Editing a nanobody against holo-[acyl-carrier-protein] synthase

The target is holo-[acyl-carrier-protein] synthase from Entomoplasmatales: MNPRVGIDILEISRLDLKPVFLERILTLHELEEYQKFEDLGRKKEFCAGRWAAKEAIYKVLDEKERLPFSQLEIGYRNDRPIILTSPFESIAISISHEKHYSVAIALRWQ

The starting nanobody, numbered sequentially like the target, is: QVQLQESGGGLVQPGGSLRLSCAASGTSSIKFAMGWYRQAPGKERELVASINSDGSTKYAESVEGRFTISRDNVKNTLYLQMNSLKPEDTAMYYCRDIILNSWGQGTQVTVSS

This is the structural model for those sequences.
Amino acid sequence: MNPRVGIDILEISRLDLKPVFLERILTLHELEEYQKFEDLGRKKEFCAGRWAAKEAIYKVLDEKERLPFSQLEIGYRNDRPIILTSPFESIAISISHEKHYSVAIALRWQ
Amino acid sequence: QVQLQESGGGLVQPGGSLRLSCAASGTSSIKFAMGWYRQAPGKERELVASINSDGSTKYAESVEGRFTISRDNVKNTLYLQMNSLKPEDTAMYYCRDIILNSWGQGTQVTVSS
């Protein structure tokens, strides 16, 4: 069994939270969560984490399996990020933030 | 800023139909994620239907098959077609620009005999 691993890192300050970007990156439910933040820095951190995670997930998906980022929903269970979008629920993900960066990893077993 | 004004609410008998409109002005944002929400007395506001820029939609289970969200980008107007109305659909209905987190003032829908 050969696992696939994807990793991505994003500079948080690079994000421009324009409507077209938000709609392209976030699902509707993730947009609802995004809107709960009042602080711009936290909004950017949330978006950067989701973007990095979805880029990492793409690296473990075959090209024909790739969905638009707005259809890849990430949620939390017991303070751990999980993929809610079928059939990718078994792909493991982790997201970490520093002051200037968000990093995400995706791990997929076949 | 975006200003949202709902209209088209009213009193209707069970089984009837209504079409809600939401006119947007100010910053034009109707072409991105938009939604209809409703709030019945004593309950929390809930999502009824949403639509993204690519036209994909989502509906609450309680209204799927009966309600249709749509928009007209030329008129900058969001719509909710409500068919086969039931007493439990009675609520204040709100239009929302989800991206800007802007709400309209609401329009009352009352379904009763």

All structures and binding effects described here are computed, not measured.

The first design, S53A/K58R/L100A, should bind the target more tightly than the starting nanobody. In CDR2, Lys58 only grazes the target, whereas Arg58 rests against target His29 and forms a salt bridge with Glu73. Ala53 trades a side-chain hydrogen bond to target Glu23 for packing while keeping its backbone bond, and Ala100 gives up a faint contact with target Gln35. Binder Asp54 also gains a hydrogen bond to target Gln71. No edit can be credited alone, and all three enter the running best.

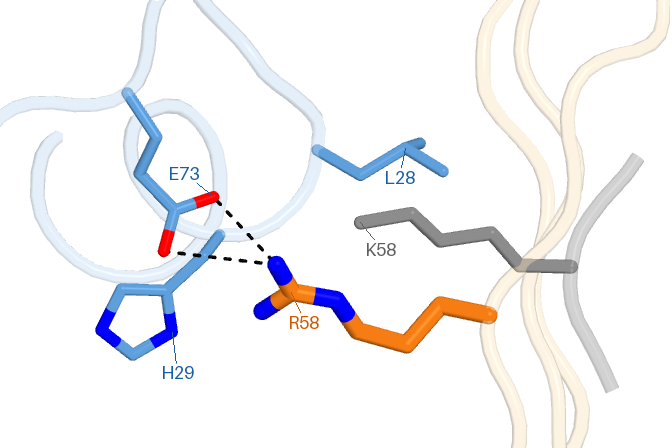
K58R is shown with target Leu28, His29 and Glu73, with the old side chain gray, the new one orange and target residues blue. Throughout, dashed lines are the polar contacts of just the one model drawn; the text goes by what most predictions agree on, which may be fewer bonds.

S50D pushes predicted binding downward. Like the serine it replaces in CDR2, Asp50 lies against target Leu28, but it brings a negative charge close to target Glu32. Binder Arg58 also loses its salt bridge to Glu73 and settles against Leu28. Repulsion between the carboxylates is a plausible cause, and Ser50 stays.

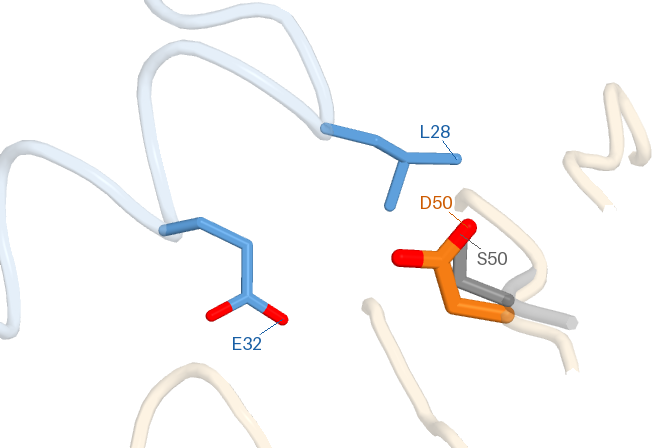
S50D is shown with target Leu28 and Glu32.

For F32R, the computed verdict on binding is neutral. The CDR1 ring of Phe32 covers Pro19, Val20 and Glu23 on a target helix, while arginine only brushes Pro19 and Glu23. The hydrogen bonds from binder Ala53 to Glu23 and from Asp54 to Gln71 also disappear. The contacts do not explain why these losses cost so little. The running best keeps Phe32.

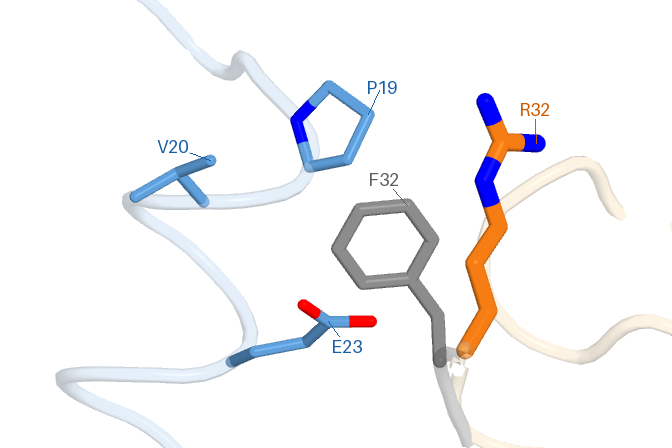
F32R is shown with target Pro19, Val20 and Glu23.

Predicted engagement of the target wanes sharply with A33V/N52D/R96L. In the running best, the backbone of Ala33 bonds to target Glu23, Asn52 lies against Leu28, and Arg96 in CDR3 forms a salt bridge with Glu32. The variant cannot be placed reliably on the target. Removing a positive charge and adding a negative one may suit this acidic surface poorly, though the effects are not separable. The edits are dropped.

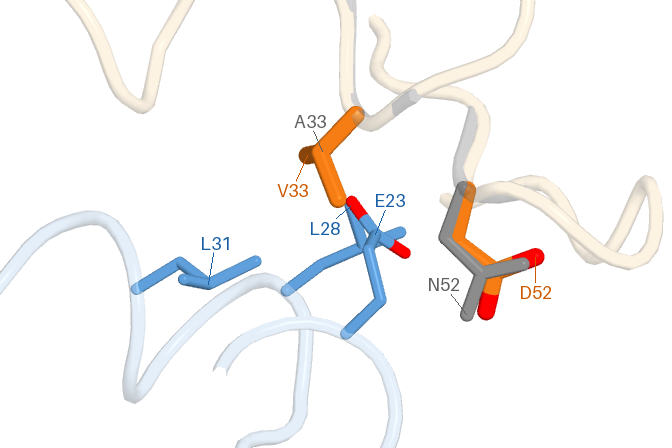
A33V/N52D is laid onto the earlier design's pose, with target Glu23, Leu28 and Leu31.

The I99Q variant should bind less tightly than the running best. Ile99 in CDR3 nestles among target Pro19, Leu22, Glu23 and Leu31, with its backbone bonded to Gln35. The glutamine variant has no dependable modelled position. A polar amide is probably a poor substitute for a branched hydrocarbon in this largely nonpolar patch, and Ile99 is retained.

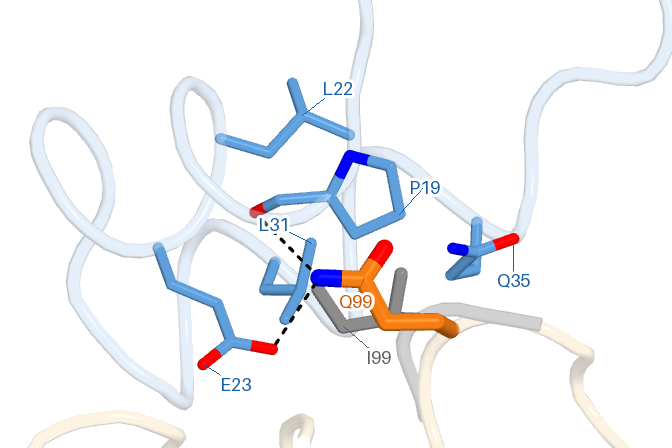
I99Q is shown with target Pro19, Leu22, Glu23, Leu31 and Gln35.

I51P/S56G/I99L drives predicted binding steeply downward and is discarded. Binder Ile51 and Ser56 only skim target Leu28, and the variant's placement is too uncertain to read new contacts. Proline and glycine could disturb the shape of CDR2, while leucine, though still hydrophobic, branches differently from Ile99. Any of these might be responsible.

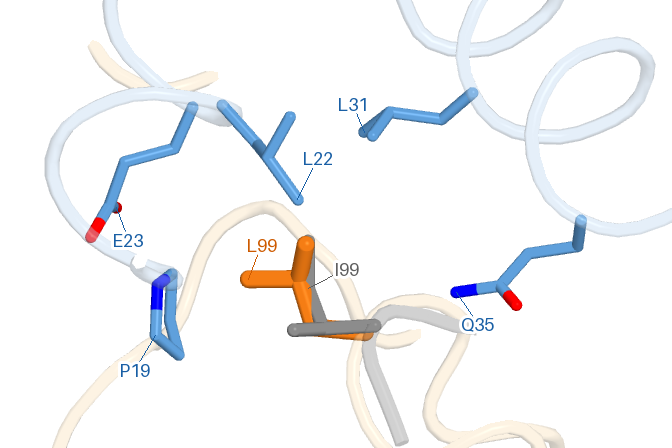
I99L is shown with target Pro19, Leu22, Glu23, Leu31 and Gln35.

For S50R/I51V/N101L, the computed verdict is strongly unfavorable. The edits put a long, charged side chain where Ser50 meets target Leu28, shorten Ile51, and replace the CDR3 amide that rests against target Gln35. No credible complex emerges, so crowding at position 50 is only one possibility. The running best is unchanged.

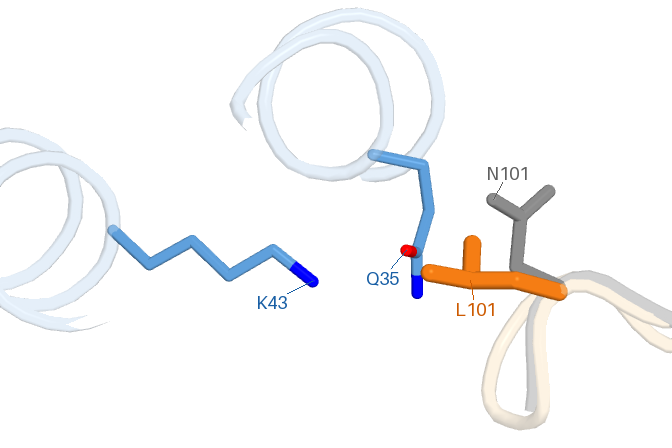
N101L is laid onto the earlier design's pose, with target Gln35 and Lys43.

Modelled engagement falls away markedly with N52F/D54S/I99P. The edits place a ring where Asn52 meets target Leu28, remove the carboxylate that bonds to target Gln71, and substitute proline for Ile99. Proline lacks a backbone amide hydrogen and restricts the loop, which might disrupt the bond to target Gln35. With the binding geometry unresolved this remains conjecture, and none of the edits is kept.

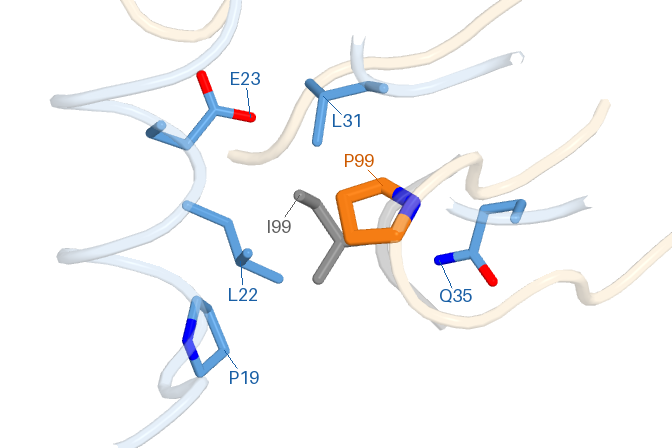
I99P is laid onto the earlier design's pose, with target Pro19, Leu22, Glu23, Leu31 and Gln35.

The N101H variant should bind far less tightly than the running best. Asn101 sits against target Gln35, the residue that also holds the CDR3 backbone, and histidine alone is enough to leave the complex ill defined. Its ring may be too bulky here, although the modest original contact hardly explains so large a loss. Asn101 stays.

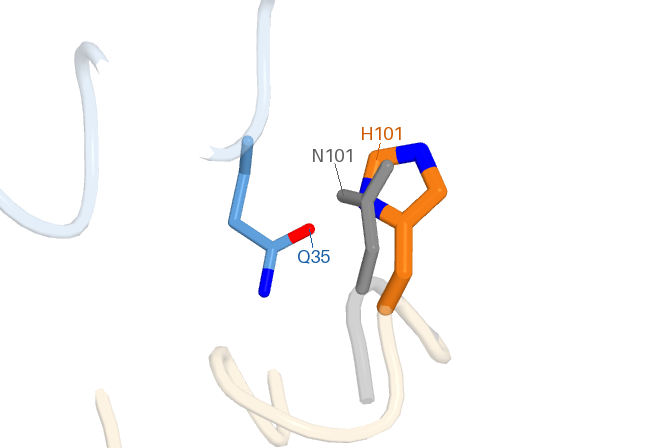
N101H is shown with target Gln35.

F32M/S50T/N101S lowers predicted binding greatly. It exchanges the ring over target Pro19, Val20 and Glu23 for a flexible chain, adds a methyl group beside target Leu28, and shortens the side chain at target Gln35. Each change looks mild, yet together they yield no trustworthy arrangement on the target. The cause is unclear, and the design is set aside.

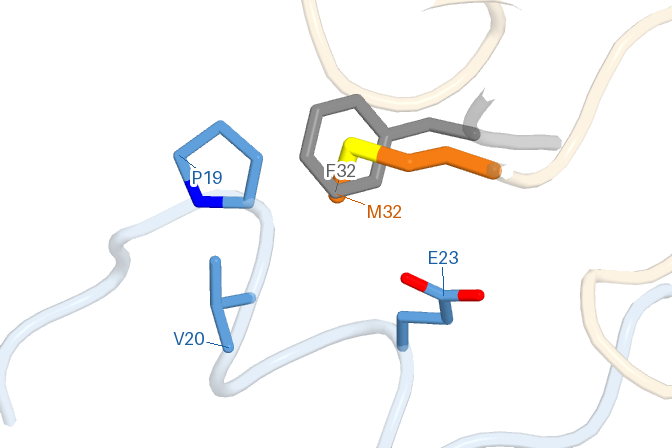
F32M is shown with target Pro19, Val20 and Glu23.

The computed verdict on I51L/I98V/N101A is unfavorable. In CDR3, Val98 keeps the isoleucine's contact with target Leu31 and its backbone bond to Gln35, and also reaches Leu28, while Ala101 still meets Gln35. In CDR2, however, Leu51 loses its faint touch on the target, Asn52 leaves Leu28, and Ala53 no longer packs against Glu23. A looser CDR2 may account for the decline, and the edits are not adopted.

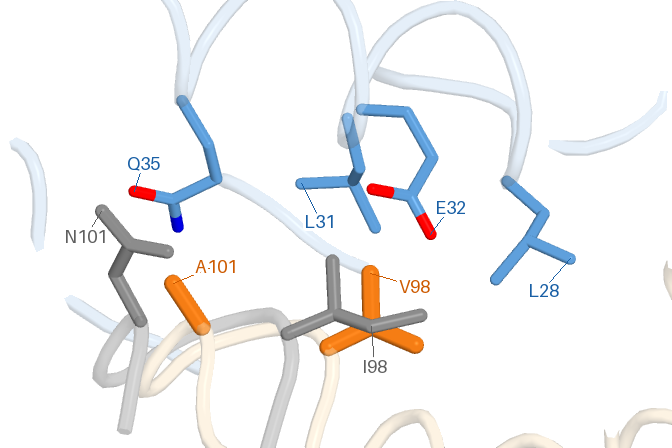
I98V/N101A is shown with target Leu28, Leu31, Glu32 and Gln35.

Predicted engagement intensifies greatly with F32V/S56I/A100V. Val32 retains only a glancing contact with target Glu23, Ile56 lightly touches Leu28 and Gln71, and Val100 just reaches Gln35. Meanwhile, binder Ala53 loses its hold on Glu23 and Asp54 its bond to Gln71. These sparser contacts do not explain the gain, although β-branched side chains might steady the loops. This design becomes the running best.

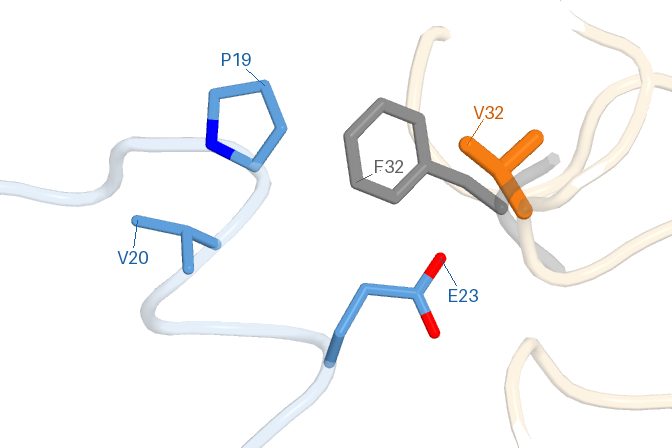
F32V is shown with target Pro19, Val20 and Glu23.

The I51D/R58Y/I98V variant should bind much less tightly than the running best. It puts a charge at position 51, which usually faces the nanobody core, removes the arginine that meets target His29 and Glu73, and trims Ile98 beside target Leu31. Its position on the target is indeterminate. Poorer folding or the lost salt bridge could contribute, and the edits are rejected.

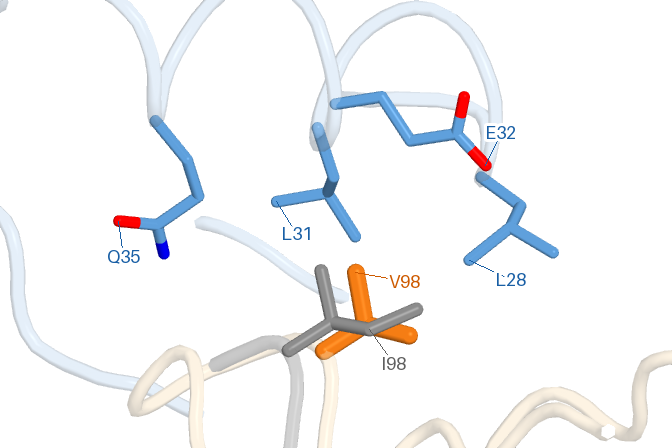
I98V is shown with target Leu28, Leu31, Glu32 and Gln35.

V32F moves predicted binding upward. Where valine scarcely reaches target Glu23, the restored ring again spans Pro19, Val20 and Glu23, and binder Ala53 recovers both its packing and its backbone bond to Glu23. The broader side chain appears to fit this helix better than valine. The earlier large gain therefore probably comes from S56I, A100V or both. Phe32 is carried forward.

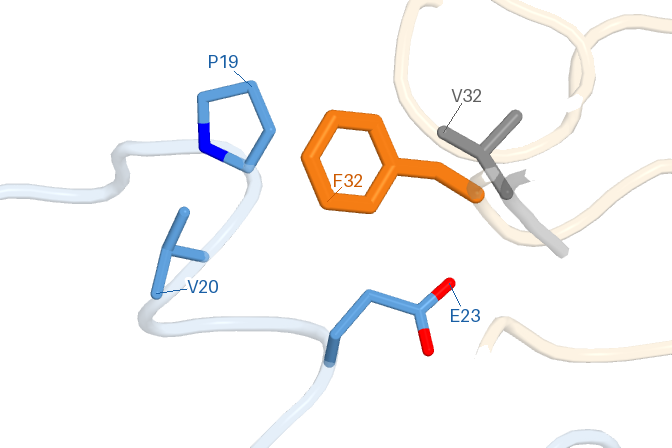
V32F is shown with target Pro19, Val20 and Glu23.

For F32Y, the computed verdict is neutral. Tyrosine covers target Pro19, Val20 and Glu23 just as phenylalanine does, and its hydroxyl gains no hydrogen bond to the target. The shared ring seems to supply the contact, and the running best retains Phe32.

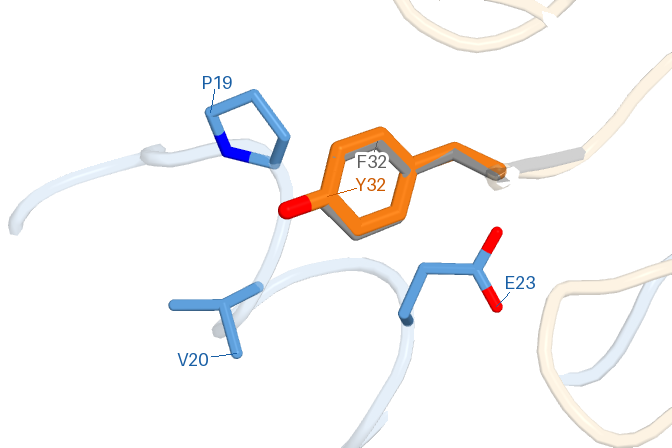
F32Y is shown with target Pro19, Val20 and Glu23.

Modelled engagement wanes with F32I/T57D/I98L. Ile32 keeps only a slight contact with target Glu23, Asp57 loses the threonine's brush with Leu28, and Leu98 holds the backbone bond to Gln35 but no longer rests on Leu31. Target Glu32 also loses its salt bridge with binder Arg96 and its packing with framework Tyr37. The loss may be spread over several sites, and the edits are left behind.

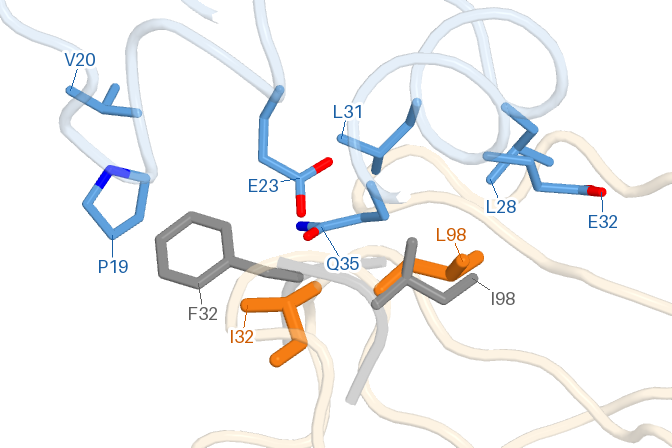
F32I/I98L is shown with target Pro19, Val20, Glu23, Leu28, Leu31, Glu32 and Gln35.

The A33H variant should bind less tightly than the running best. His33 in CDR1 preserves the backbone bond to target Glu23 and adds contacts with Leu28 and Leu31, and binder Ile98 now reaches Leu28. Yet binder Ser50 and Asn52 lose Leu28, and Tyr37 stops packing against target Glu32. The larger side chain seems to make its contacts at its neighbors' expense, so Ala33 stays.

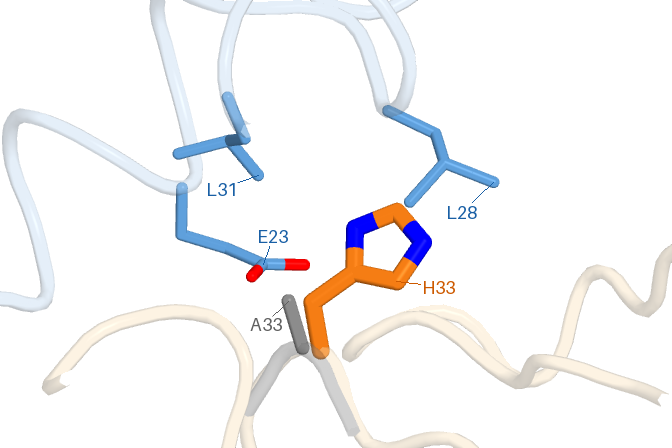
A33H is shown with target Glu23, Leu28 and Leu31.

The best design overall carries S53A/S56I/K58R/L100V relative to the start. It has a confidently modelled interface and is predicted to bind far better than the starting nanobody. Its sequence is: QVQLQESGGGLVQPGGSLRLSCAASGTSSIKFAMGWYRQAPGKERELVASINADGITRYAESVEGRFTISRDNVKNTLYLQMNSLKPEDTAMYYCRDIIVNSWGQGTQVTVSS

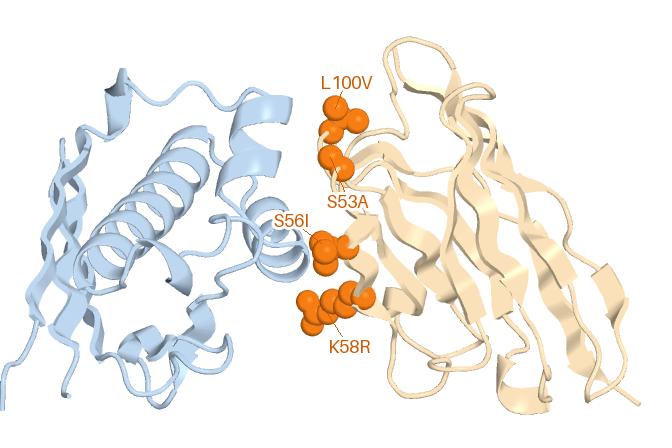
The final complex is shown with the target pale blue, the binder pale orange and the side chains that differ from the start as orange spheres.

Against this target, the predictions favor nonpolar packing on a helical surface, secured by polar contacts with its Glu23, Glu32 and Gln35. In CDR3, they favor Ile99 among target Pro19, Leu22 and Leu31, Ile98 against Leu31, and backbone bonds from both to Gln35, with Asn101 alongside. Binder Arg96 and Tyr37 supply a positive charge and a hydrogen bond for target Glu32. At binder position 32, phenylalanine or tyrosine covers target Pro19, Val20 and Glu23, although arginine is tolerated in an earlier background. Small Ala33 and Ala53 bond through their backbones to target Glu23, and compact, neutral Ser50 and Asn52 lie against target Leu28.

The predictions also favor Arg58 beside target His29, although its salt bridge to Glu73 is not evident in the final model, and Ile56 and Val100 at the rim. These residues, like Ala53, are supported only in combination. The clearest things to avoid, each tested alone, are a negative charge at binder position 50, polar glutamine at 99, and the bulk of histidine at 33 or 101.